How can a small antibody domain hold on to a surface that is greasy in one place and charged in the next? This site on a phage terminase small subunit-related protein from Bacillaceae sets that problem. Phenylalanine, leucine and alanine side chains offer nonpolar packing, while glutamates and arginines around them demand matched charges. The binder is a nanobody, a single domain that makes contact mainly through three loops, CDR1 to CDR3. Every binding effect described here is computed, as are the structures; none has been measured.

Target sequence: MDDTKELDIEDYKQLKTTDIAKNLDIAESTVRKYAQVLEKQGYQFRKDPTLGRIYTSFDELAVNELIKRCQNRIRYGG
Starting nanobody sequence: EVQLVESGGGVVQPGGSLRLSCVASRIISDTYILAWYRQTPGNQRDWLATIYSSGVTDYADSVKGRFTVSRDNAKNTVYLQMNSLRPEDTALYYCRDILDGYWGQGTLVTVSS

In silico complex, binder last:
Amino acid sequence: MDDTKELDIEDYKQLKTTDIAKNLDIAESTVRKYAQVLEKQGYQFRKDPTLGRIYTSFDELAVNELIKRCQNRIRYGG
Amino acid sequence: EVQLVESGGGVVQPGGSLRLSCVASRIISDTYILAWYRQTPGNQRDWLATIYSSGVTDYADSVKGRFTVSRDNAKNTVYLQMNSLRPEDTALYYCRDILDGYWGQGTLVTVSS
């Protein structure tokens, strides 16, 4: 019934755009583009007052979900 | 697109608990980012929590430890368990699939003695 899982504290560590790009096998520019799409749709990125938007493992997961959704739409003519 | 309907809101005393439901009218995609938000009049919607299709959950600092997301895939339902409620939790609560959802009417939670 309850199959949810919360990532541990280490998953809140900051990731670089290069880390996400490498892990998902996409260009860094694609990571940035998908982050903008997610934010426009209401996805909440964590922000640092000095650094601005920062990425974590949650954000990598969100980018991956968007990739999967876009691949499905592209295959059917979109 | 997936249509999600929020329910379970009501009036509760401070320190009390409520469980909200977010029910899909159609089968939820195997790729989703479902998030809970709340809104008070004159303000923007605040993000509270997210559940990914993988089952991973994330929480805003303001509710972590008090609110818990769970799901029942057989019922196409996601829940928000709200414990230790405070008057500042009074709001209209929404659920939404960020990848493919529209805003619903929400479900009202009032925390008042």
């Amino acid at each position: 019934m309850d199959d949810t899982k919360e990532l541990d504290i280490e998953d809140y560590k900051q990731l670089k755009t290069t880390d996400i790009a490498k892990n998902l096998d996409i260009a860094e520019s694609t990571v940035r583009k998908y982050a903008q799409v997610l934010e426009k749709q209401g996805y909440q990125f964590r922000k640092d007052p000095t650094l601005g938007r920062i990425y974590t493992s949650f954000d990598e997961l969100a980018v991956n979900e968007l990739i999967k959704r876009c691949q499905n739409r592209i295959r059917y003519g979109g | 697109e997936v249509q999600l309907v929020e329910s379970g809101g009501g009036v509760v005393q401070p320190g009390g608990s409520l469980r909200l439901s977010c029910v899909a009218s159609r089968i939820i995609s195997d790729t989703y980012i479902l998030a809970w938000y709340r809104q008070t009049p004159g303000n923007q919607r605040d993000w509270l929590a997210t559940i990914y299709s993988s089952g991973v959950t994330d929480y805003a600092d303001s509710v972590k430890g008090r609110f818990t997301v769970s799901r029942d895939n057989a019922k196409n339902t996601v829940y928000l368990q709200m414990n230790s409620l405070r008057p500042e939790d009074t709001a209209l609560y929404y659920c939404r699939d960020i990848l493919d959802g529209y805003w619903g009417q929400g479900t009202l939670v009032t925390v008042s003695s």

Numbering runs sequentially along each chain, not by an antibody scheme. In the starting model, the binder's Ile33, Tyr52, Val56 and Leu99 supply much of the packing, and its Asp58 and Asp97 pair with target arginines. Each design below changes the parent, meaning the best design so far, and replaces it only if predicted to bind better.

### G55V in CDR2

How does binding shift, if at all, when Gly55 of the binder becomes valine?

It shifts downward in the prediction, by a wide margin, and the parent stays. Gly55 sits in CDR2, where its backbone hydrogen-bonds with the backbone of the target's Lys5. With valine, the model finds no binding arrangement it can trust, so there are no new contacts to compare. Glycine has no side chain, and the added bulk may be what this spot cannot accept.

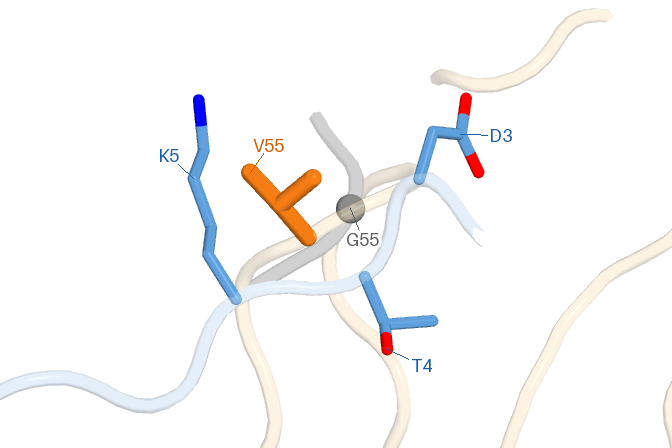
G55V laid onto the parent's pose, with the old side chain in gray, the new one in orange and target residues Asp3, Thr4 and Lys5 in blue. Here and below, any dashes link polar atoms that lie close in one sampled model; only those that persist from model to model count as bonds in the text.

### D58Y in CDR2

Does D58Y favour or disfavour binding to the target?

It disfavours binding strongly, according to the prediction, and the parent is kept. Asp58 of the binder forms a salt bridge with the target's Arg46 and packs on its Phe58. Tyrosine could still offer an aromatic ring to Phe58, but it carries no negative charge for Arg46. That missing charge is a likely reason for the fall, though the model gives no reliable pose to confirm it.

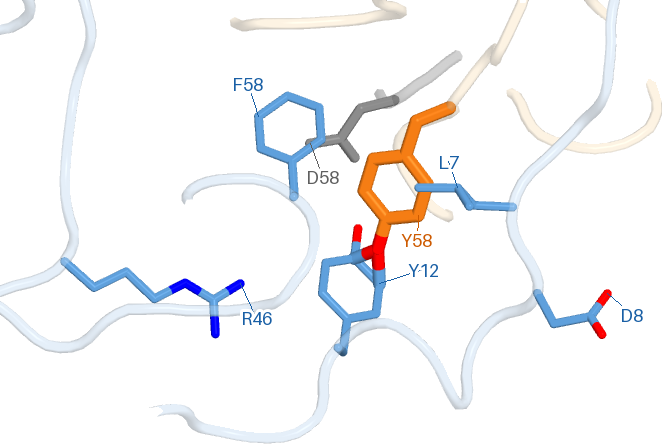
D58Y, with target residues Leu7, Asp8, Tyr12, Arg46 and Phe58 drawn.

### G55F in CDR2

Would the G55F variant bind the target better or worse than the parent?

Far worse, by prediction, so the parent is unchanged. This mutation returns to Gly55, whose contact with the target's Lys5 is made through the backbone. Phenylalanine brings a large aromatic side chain, and again no dependable complex emerges. As with valine, the simplest inference is that a side chain here takes up room the interface does not have.

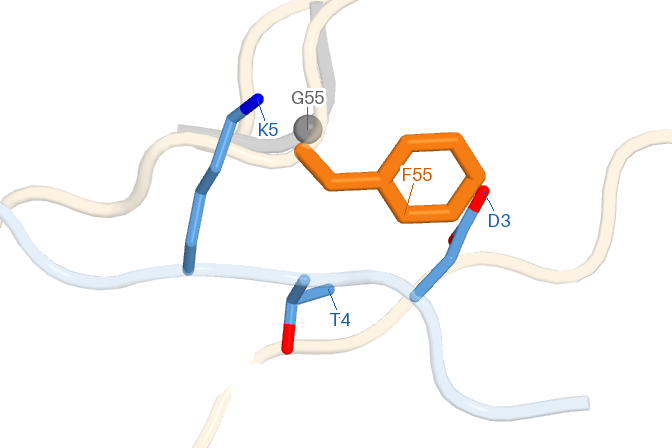
G55F laid onto the parent's pose, with target residues Asp3, Thr4 and Lys5 drawn.

### V56Q in CDR2

In which direction does V56Q shift affinity for the target?

Upward: affinity is predicted to rise, and V56Q becomes the new parent. The contacts do not explain why. Val56 packs on the target's Lys5, Leu7, Phe58 and Leu61, whereas Gln56 packs on Leu61 alone. The neighbouring Gly55 and Thr57 also lose their backbone hydrogen bonds with Lys5. In partial exchange, the binder's Lys64 gains a salt bridge with the target's Asp11, and its Ile98 now packs on Gly42.

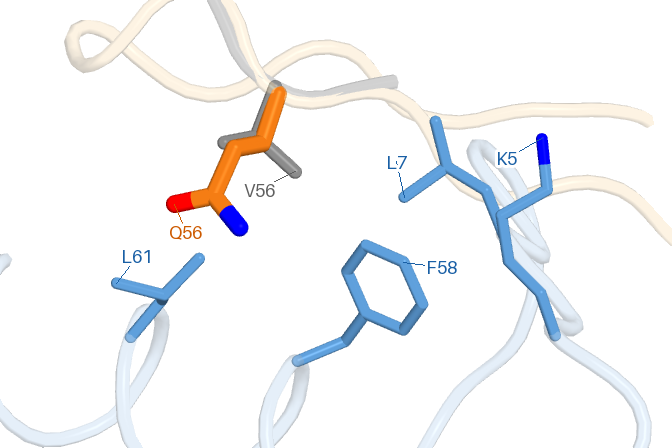
V56Q, with target residues Lys5, Leu7, Phe58 and Leu61 drawn.

### L99A in CDR3

What happens to binding with the L99A variant?

It shifts downward, and the predicted loss is large; the parent stays. Leu99 lies in CDR3 and packs on the target's Glu65, Leu66 and Arg69. Alanine is also nonpolar but much smaller, and the model no longer yields a confident complex. The likely cost is the lost bulk, since alanine can fill little of the space that leucine occupies.

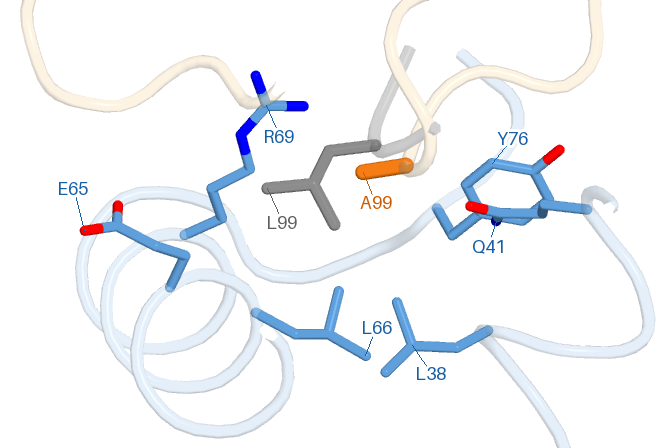
L99A, with target residues Leu38, Gln41, Glu65, Leu66, Arg69 and Tyr76 drawn.

### Y52L in CDR2

Does Y52L favour or disfavour binding?

It favours binding in the prediction, and the parent now carries both V56Q and Y52L. Tyr52 hydrogen-bonds to the target's Tyr43 and to the backbone of Phe58, while packing on Tyr43, Phe58, Leu61 and Ala62. Leu52 gives up both hydrogen bonds and the Tyr43 contact but keeps packing on the other three. Nearby, the binder's Thr50 and Gln56 now pack on Phe58, and the backbone of Thr57 hydrogen-bonds to Tyr12. The tyrosine's hydrogen bonds therefore seem dispensable, though the contacts do not show what drives the gain.

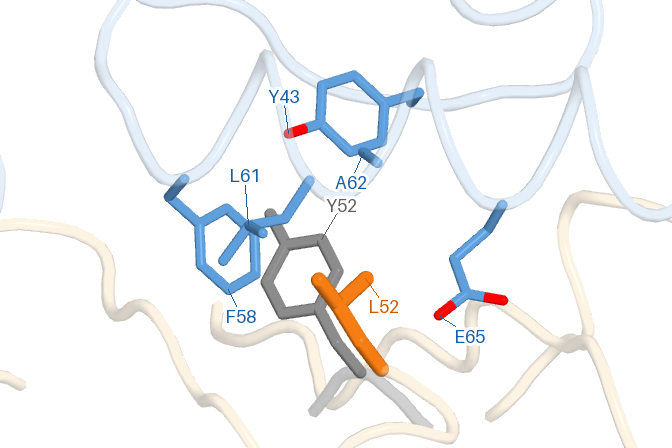
Y52L, with target residues Tyr43, Phe58, Leu61, Ala62 and Glu65 drawn.

### Y59R in CDR2

Is the Y59R variant a better or worse binder than the parent?

Neither; the two are predicted to bind about equally, and the parent is retained. Tyr59 touches the target through its backbone, which hydrogen-bonds to Arg46. Arg59 keeps that bond and adds a salt bridge with the target's Glu10, packing on it as well. The new charge pair is sensible chemistry, yet it brings no predicted gain, perhaps because it sits in water-exposed surroundings where such pairs are often worth little.

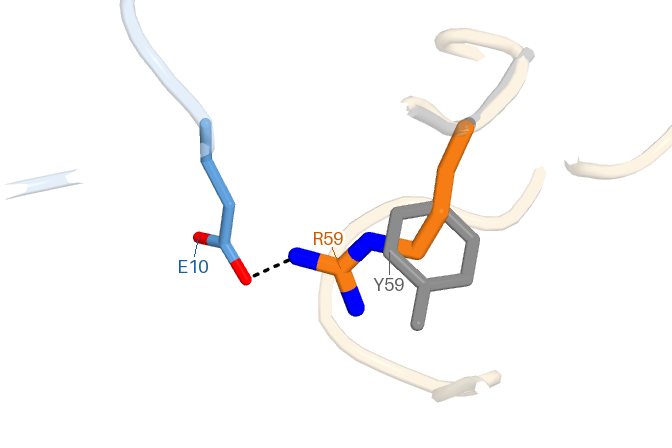
Y59R, with target residue Glu10 drawn.

### T50L in CDR2

Predict the direction in which T50L shifts affinity.

Downward: affinity is expected to drop, and the parent stays. Thr50 packs on the target's Phe58. Leu50 packs on both Phe58 and Tyr43, so the mutation adds nonpolar contact and still loses ground. Elsewhere, the binder's Arg96 loses its hydrogen bond to the side chain of Gln41. Leucine's larger size may disturb a fit that the smaller threonine allows.

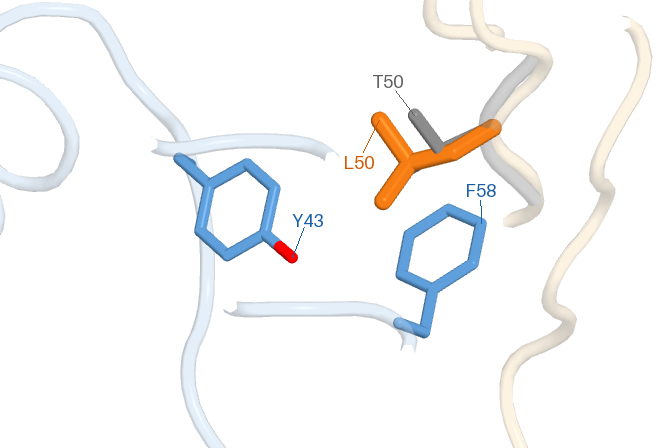
T50L, with target residues Tyr43 and Phe58 drawn.

### L99Y in CDR3

How does binding respond to the L99Y variant?

It shifts downward in the prediction, and the parent is kept. Leu99 packs on the target's Glu65, Leu66 and Arg69. Tyr99 still packs on Leu66 and Arg69 and gains a hydrogen bond to the backbone of Leu66, but it loses Glu65, and Arg96 again drops its bond to the Gln41 side chain. With alanine apparently too small here and tyrosine larger and more polar, leucine's size and greasiness look like a good match.

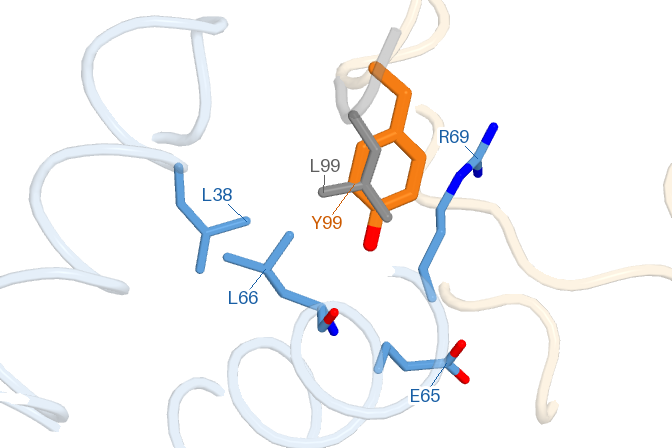
L99Y, with target residues Leu38, Glu65, Leu66 and Arg69 drawn.

### L52Q in CDR2

Does L52Q favour binding or disfavour it?

It does neither; predicted binding is about the same, so the parent remains. Leu52 packs on the target's Phe58, Leu61 and Ala62. Gln52 keeps all three contacts and adds hydrogen bonds to the backbones of Phe58 and Ala62. Arg96 loses its bond to the Gln41 side chain, while the backbone of Ile98 gains one. The new hydrogen bonds may simply repay the cost of burying a polar group.

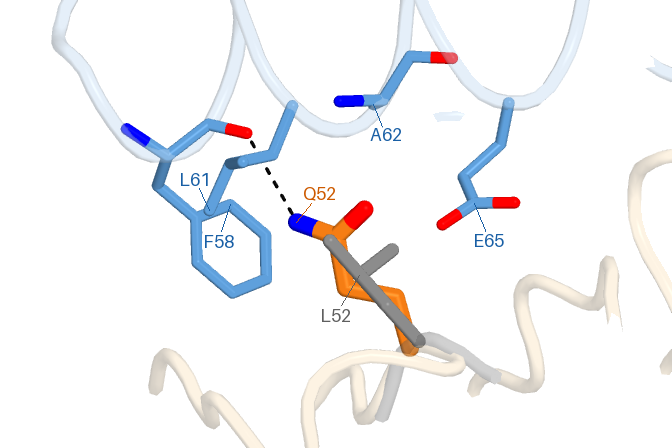
L52Q, with target residues Phe58, Leu61, Ala62 and Glu65 drawn.

### S54D in CDR2

Would S54D bind better or worse than the parent?

About the same, by prediction, and the parent is unchanged. Ser54 makes only slight contact with the target's Glu65. Asp54 places a second negative charge near that glutamate, which ordinarily repels. The absence of a predicted penalty suggests that the repulsion is weak at this loosely engaged position.

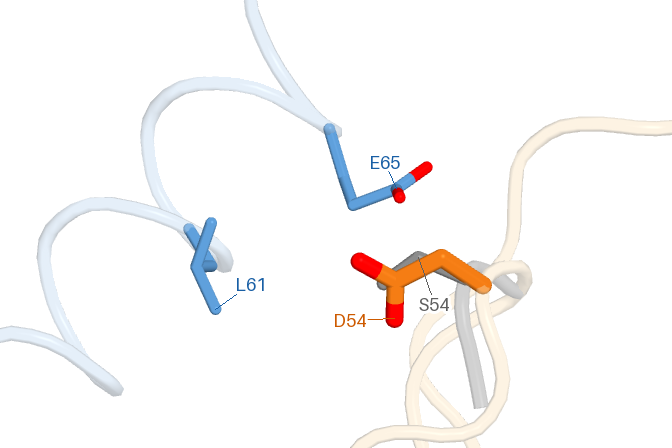
S54D, with target residues Leu61 and Glu65 drawn.

### I33R in CDR1

In which direction does I33R move affinity?

Downward, with a large predicted drop; the parent stays. Ile33 sits in CDR1 and packs on the target's Tyr43, Ala62 and Glu65. Arg33 keeps only Glu65, and no salt bridge forms despite the opposite charges. Thr31 also loses its packing on Lys68 and its backbone bond to Arg69, and Arg96 its bond to the Gln41 side chain. A long, charged side chain probably fits poorly where a compact, nonpolar one had been.

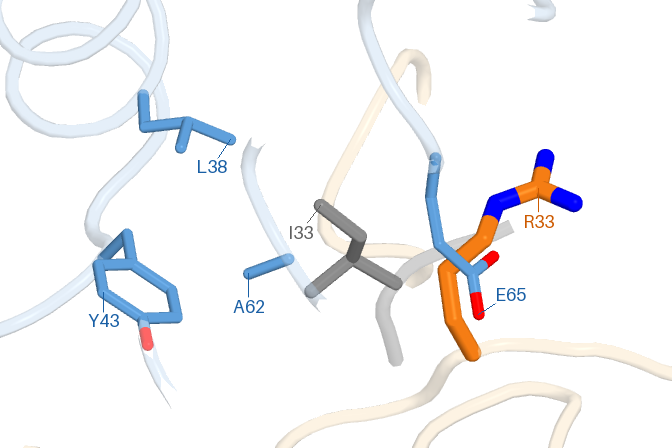
I33R, with target residues Leu38, Tyr43, Ala62 and Glu65 drawn.

### I98Y in CDR3

How does binding shift, if it does, with I98Y?

It shifts downward in the prediction, and the parent is retained. Ile98 packs on the target's Gln41, Gly42 and Tyr43, and Tyr98 packs on the same three. The differences lie elsewhere: Trp47 no longer packs on Gln44, and Asp58 loses its salt bridge with Arg46, while Ser54 gains hydrogen bonds to Glu65. The bulkier ring may displace its surroundings, and the lost charge pair is a plausible part of the cost.

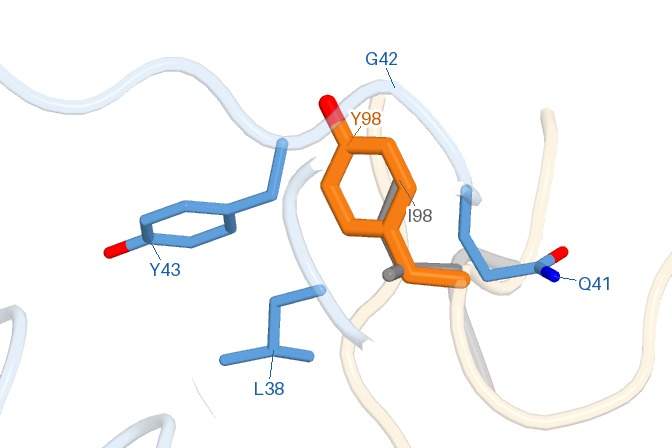
I98Y, with target residues Leu38, Gln41, Gly42 and Tyr43 drawn.

### Y59E in CDR2

Does Y59E favour or disfavour binding to the target?

Neither, as far as the prediction can tell, and the parent stays. Glu59 preserves the backbone hydrogen bond to the target's Arg46, and the binder's Asp61 gains a salt bridge with that same arginine. Arginine and glutamate carry opposite charges, yet both leave predicted binding about level. The side chain at 59 therefore seems to matter little while the backbone contact holds.

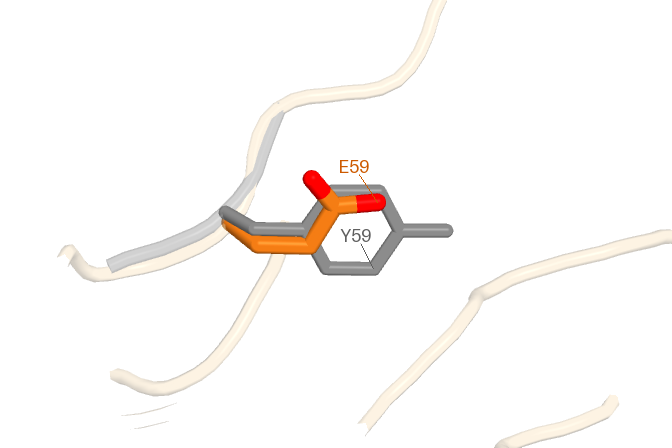
Y59E, where no target residue lies close enough to be drawn.

### Q56I in CDR2

Is Q56I better or worse than the parent?

Neither; it is predicted to bind about as well, so Gln56 is kept. Gln56 packs on the target's Phe58 and Leu61, while Ile56 packs on Phe58 and Tyr12. One nonpolar partner is exchanged for an aromatic one, with no clear net effect. With Leu52 in place, this position appears to accept either a polar or a greasy side chain.

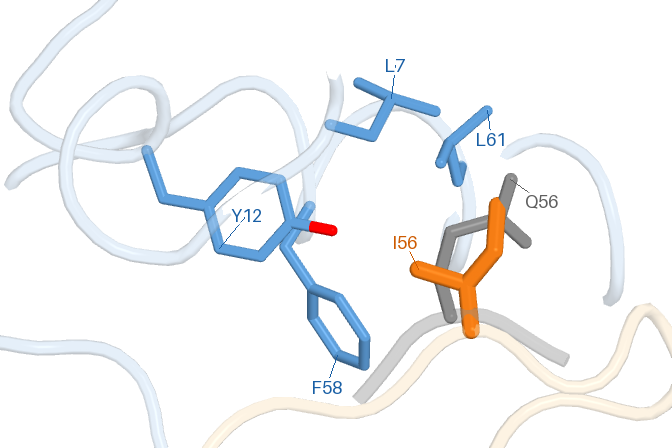
Q56I, with target residues Leu7, Tyr12, Phe58 and Leu61 drawn.

### I33G in CDR1

Which way does I33G shift affinity for the target?

Downward, and the predicted loss is again large; the parent remains. Glycine removes the whole side chain that packs on the target's Tyr43, Ala62 and Glu65. No credible bound arrangement results. The likely explanation is an unfilled space, together with the extra flexibility that glycine gives a loop.

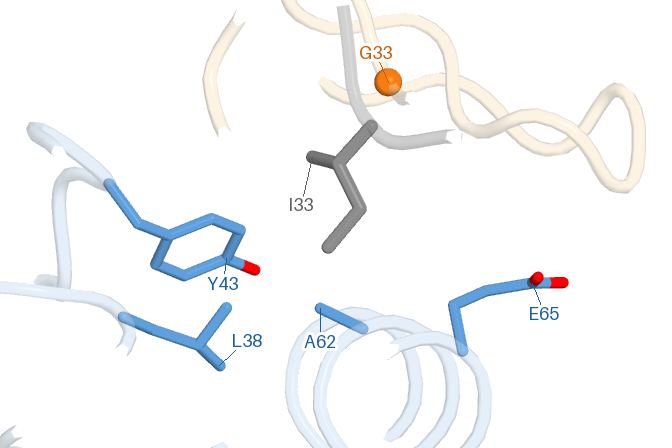
I33G, with target residues Leu38, Tyr43, Ala62 and Glu65 drawn.

### I33Y in CDR1

What does the I33Y variant do to binding?

It shifts binding sharply downward in the prediction, leaving the parent in place. Tyr33 packs on the target's Glu65 and hydrogen-bonds to the backbone of Ala62, but the packing on Tyr43 and Ala62 is gone and the whole binder shifts its pose. Thr31 loses Lys68, Gln56 loses Phe58, and Arg96 loses the Gln41 side chain. Tyrosine is probably too large for the space isoleucine fills, and one hydrogen bond does not make up for it.

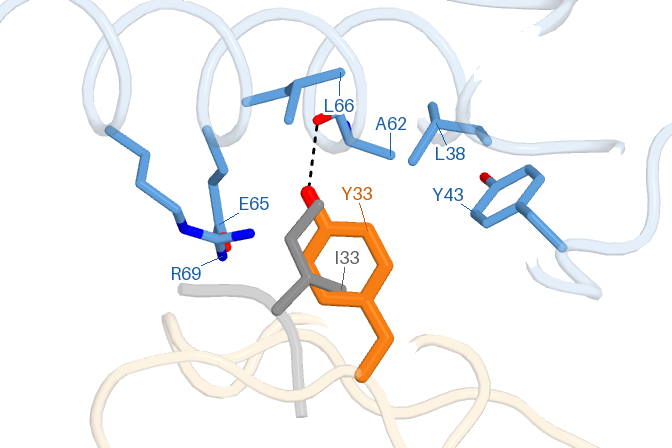
I33Y, with target residues Leu38, Tyr43, Ala62, Glu65, Leu66 and Arg69 drawn.

### I98L in CDR3

Does I98L favour or disfavour binding?

It does neither; predicted binding is about the same, and the parent is kept. Leu98 still packs on the target's Gln41 and Tyr43 but loses Gly42. Isoleucine and leucine are alike in size and greasiness, which fits the level result.

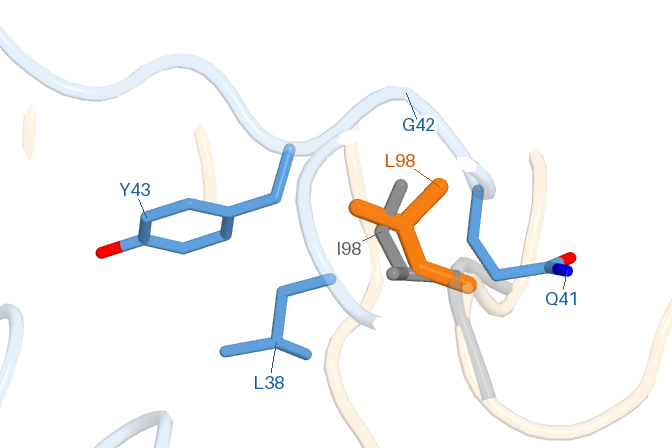
I98L, with target residues Leu38, Gln41, Gly42 and Tyr43 drawn.

### What this target wants from a binder

The best design carries V56Q and Y52L together, and it is predicted to bind far better than the starting nanobody.

Final nanobody sequence: EVQLVESGGGVVQPGGSLRLSCVASRIISDTYILAWYRQTPGNQRDWLATILSSGQTDYADSVKGRFTVSRDNAKNTVYLQMNSLRPEDTALYYCRDILDGYWGQGTLVTVSS

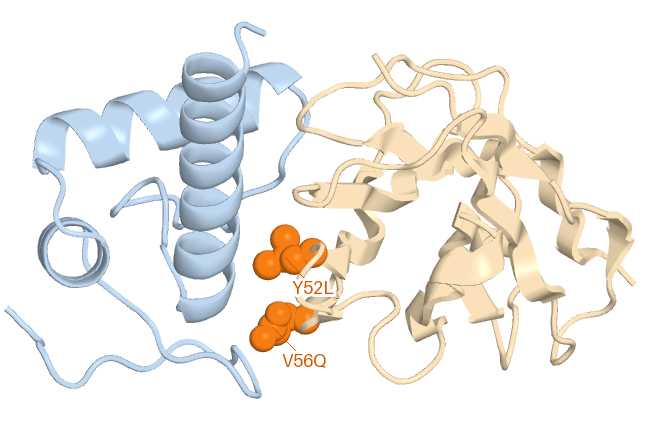
The whole final complex, with the target in pale blue, the binder in pale orange and the side chains that differ from the start as orange spheres.

The predictions favor a compact, nonpolar core. Position 33 wants isoleucine, packed against the target's Tyr43, Ala62 and Glu65; glycine, arginine and tyrosine all cost heavily there. Position 99 wants leucine against Glu65, Leu66 and Arg69, since alanine loses badly and tyrosine loses too. Position 98 accepts isoleucine or leucine but not, it seems, tyrosine.

Around that core, small size and matched charge count. Keep glycine at 55, threonine rather than leucine at 50, and aspartate at 58, facing Arg46. Position 52 does better with leucine than with tyrosine, and glutamine serves about equally well. Position 56 improves from valine to glutamine in the original setting, yet isoleucine matches glutamine once Leu52 is present, so polarity there is not a firm rule. Positions 54 and 59 tolerate change but offer no predicted gain in the variants tried.

What to avoid is bulk in tight places and charge in the greasy core. An added hydrogen bond or salt bridge is no guarantee of stronger predicted binding: several appear here without any benefit.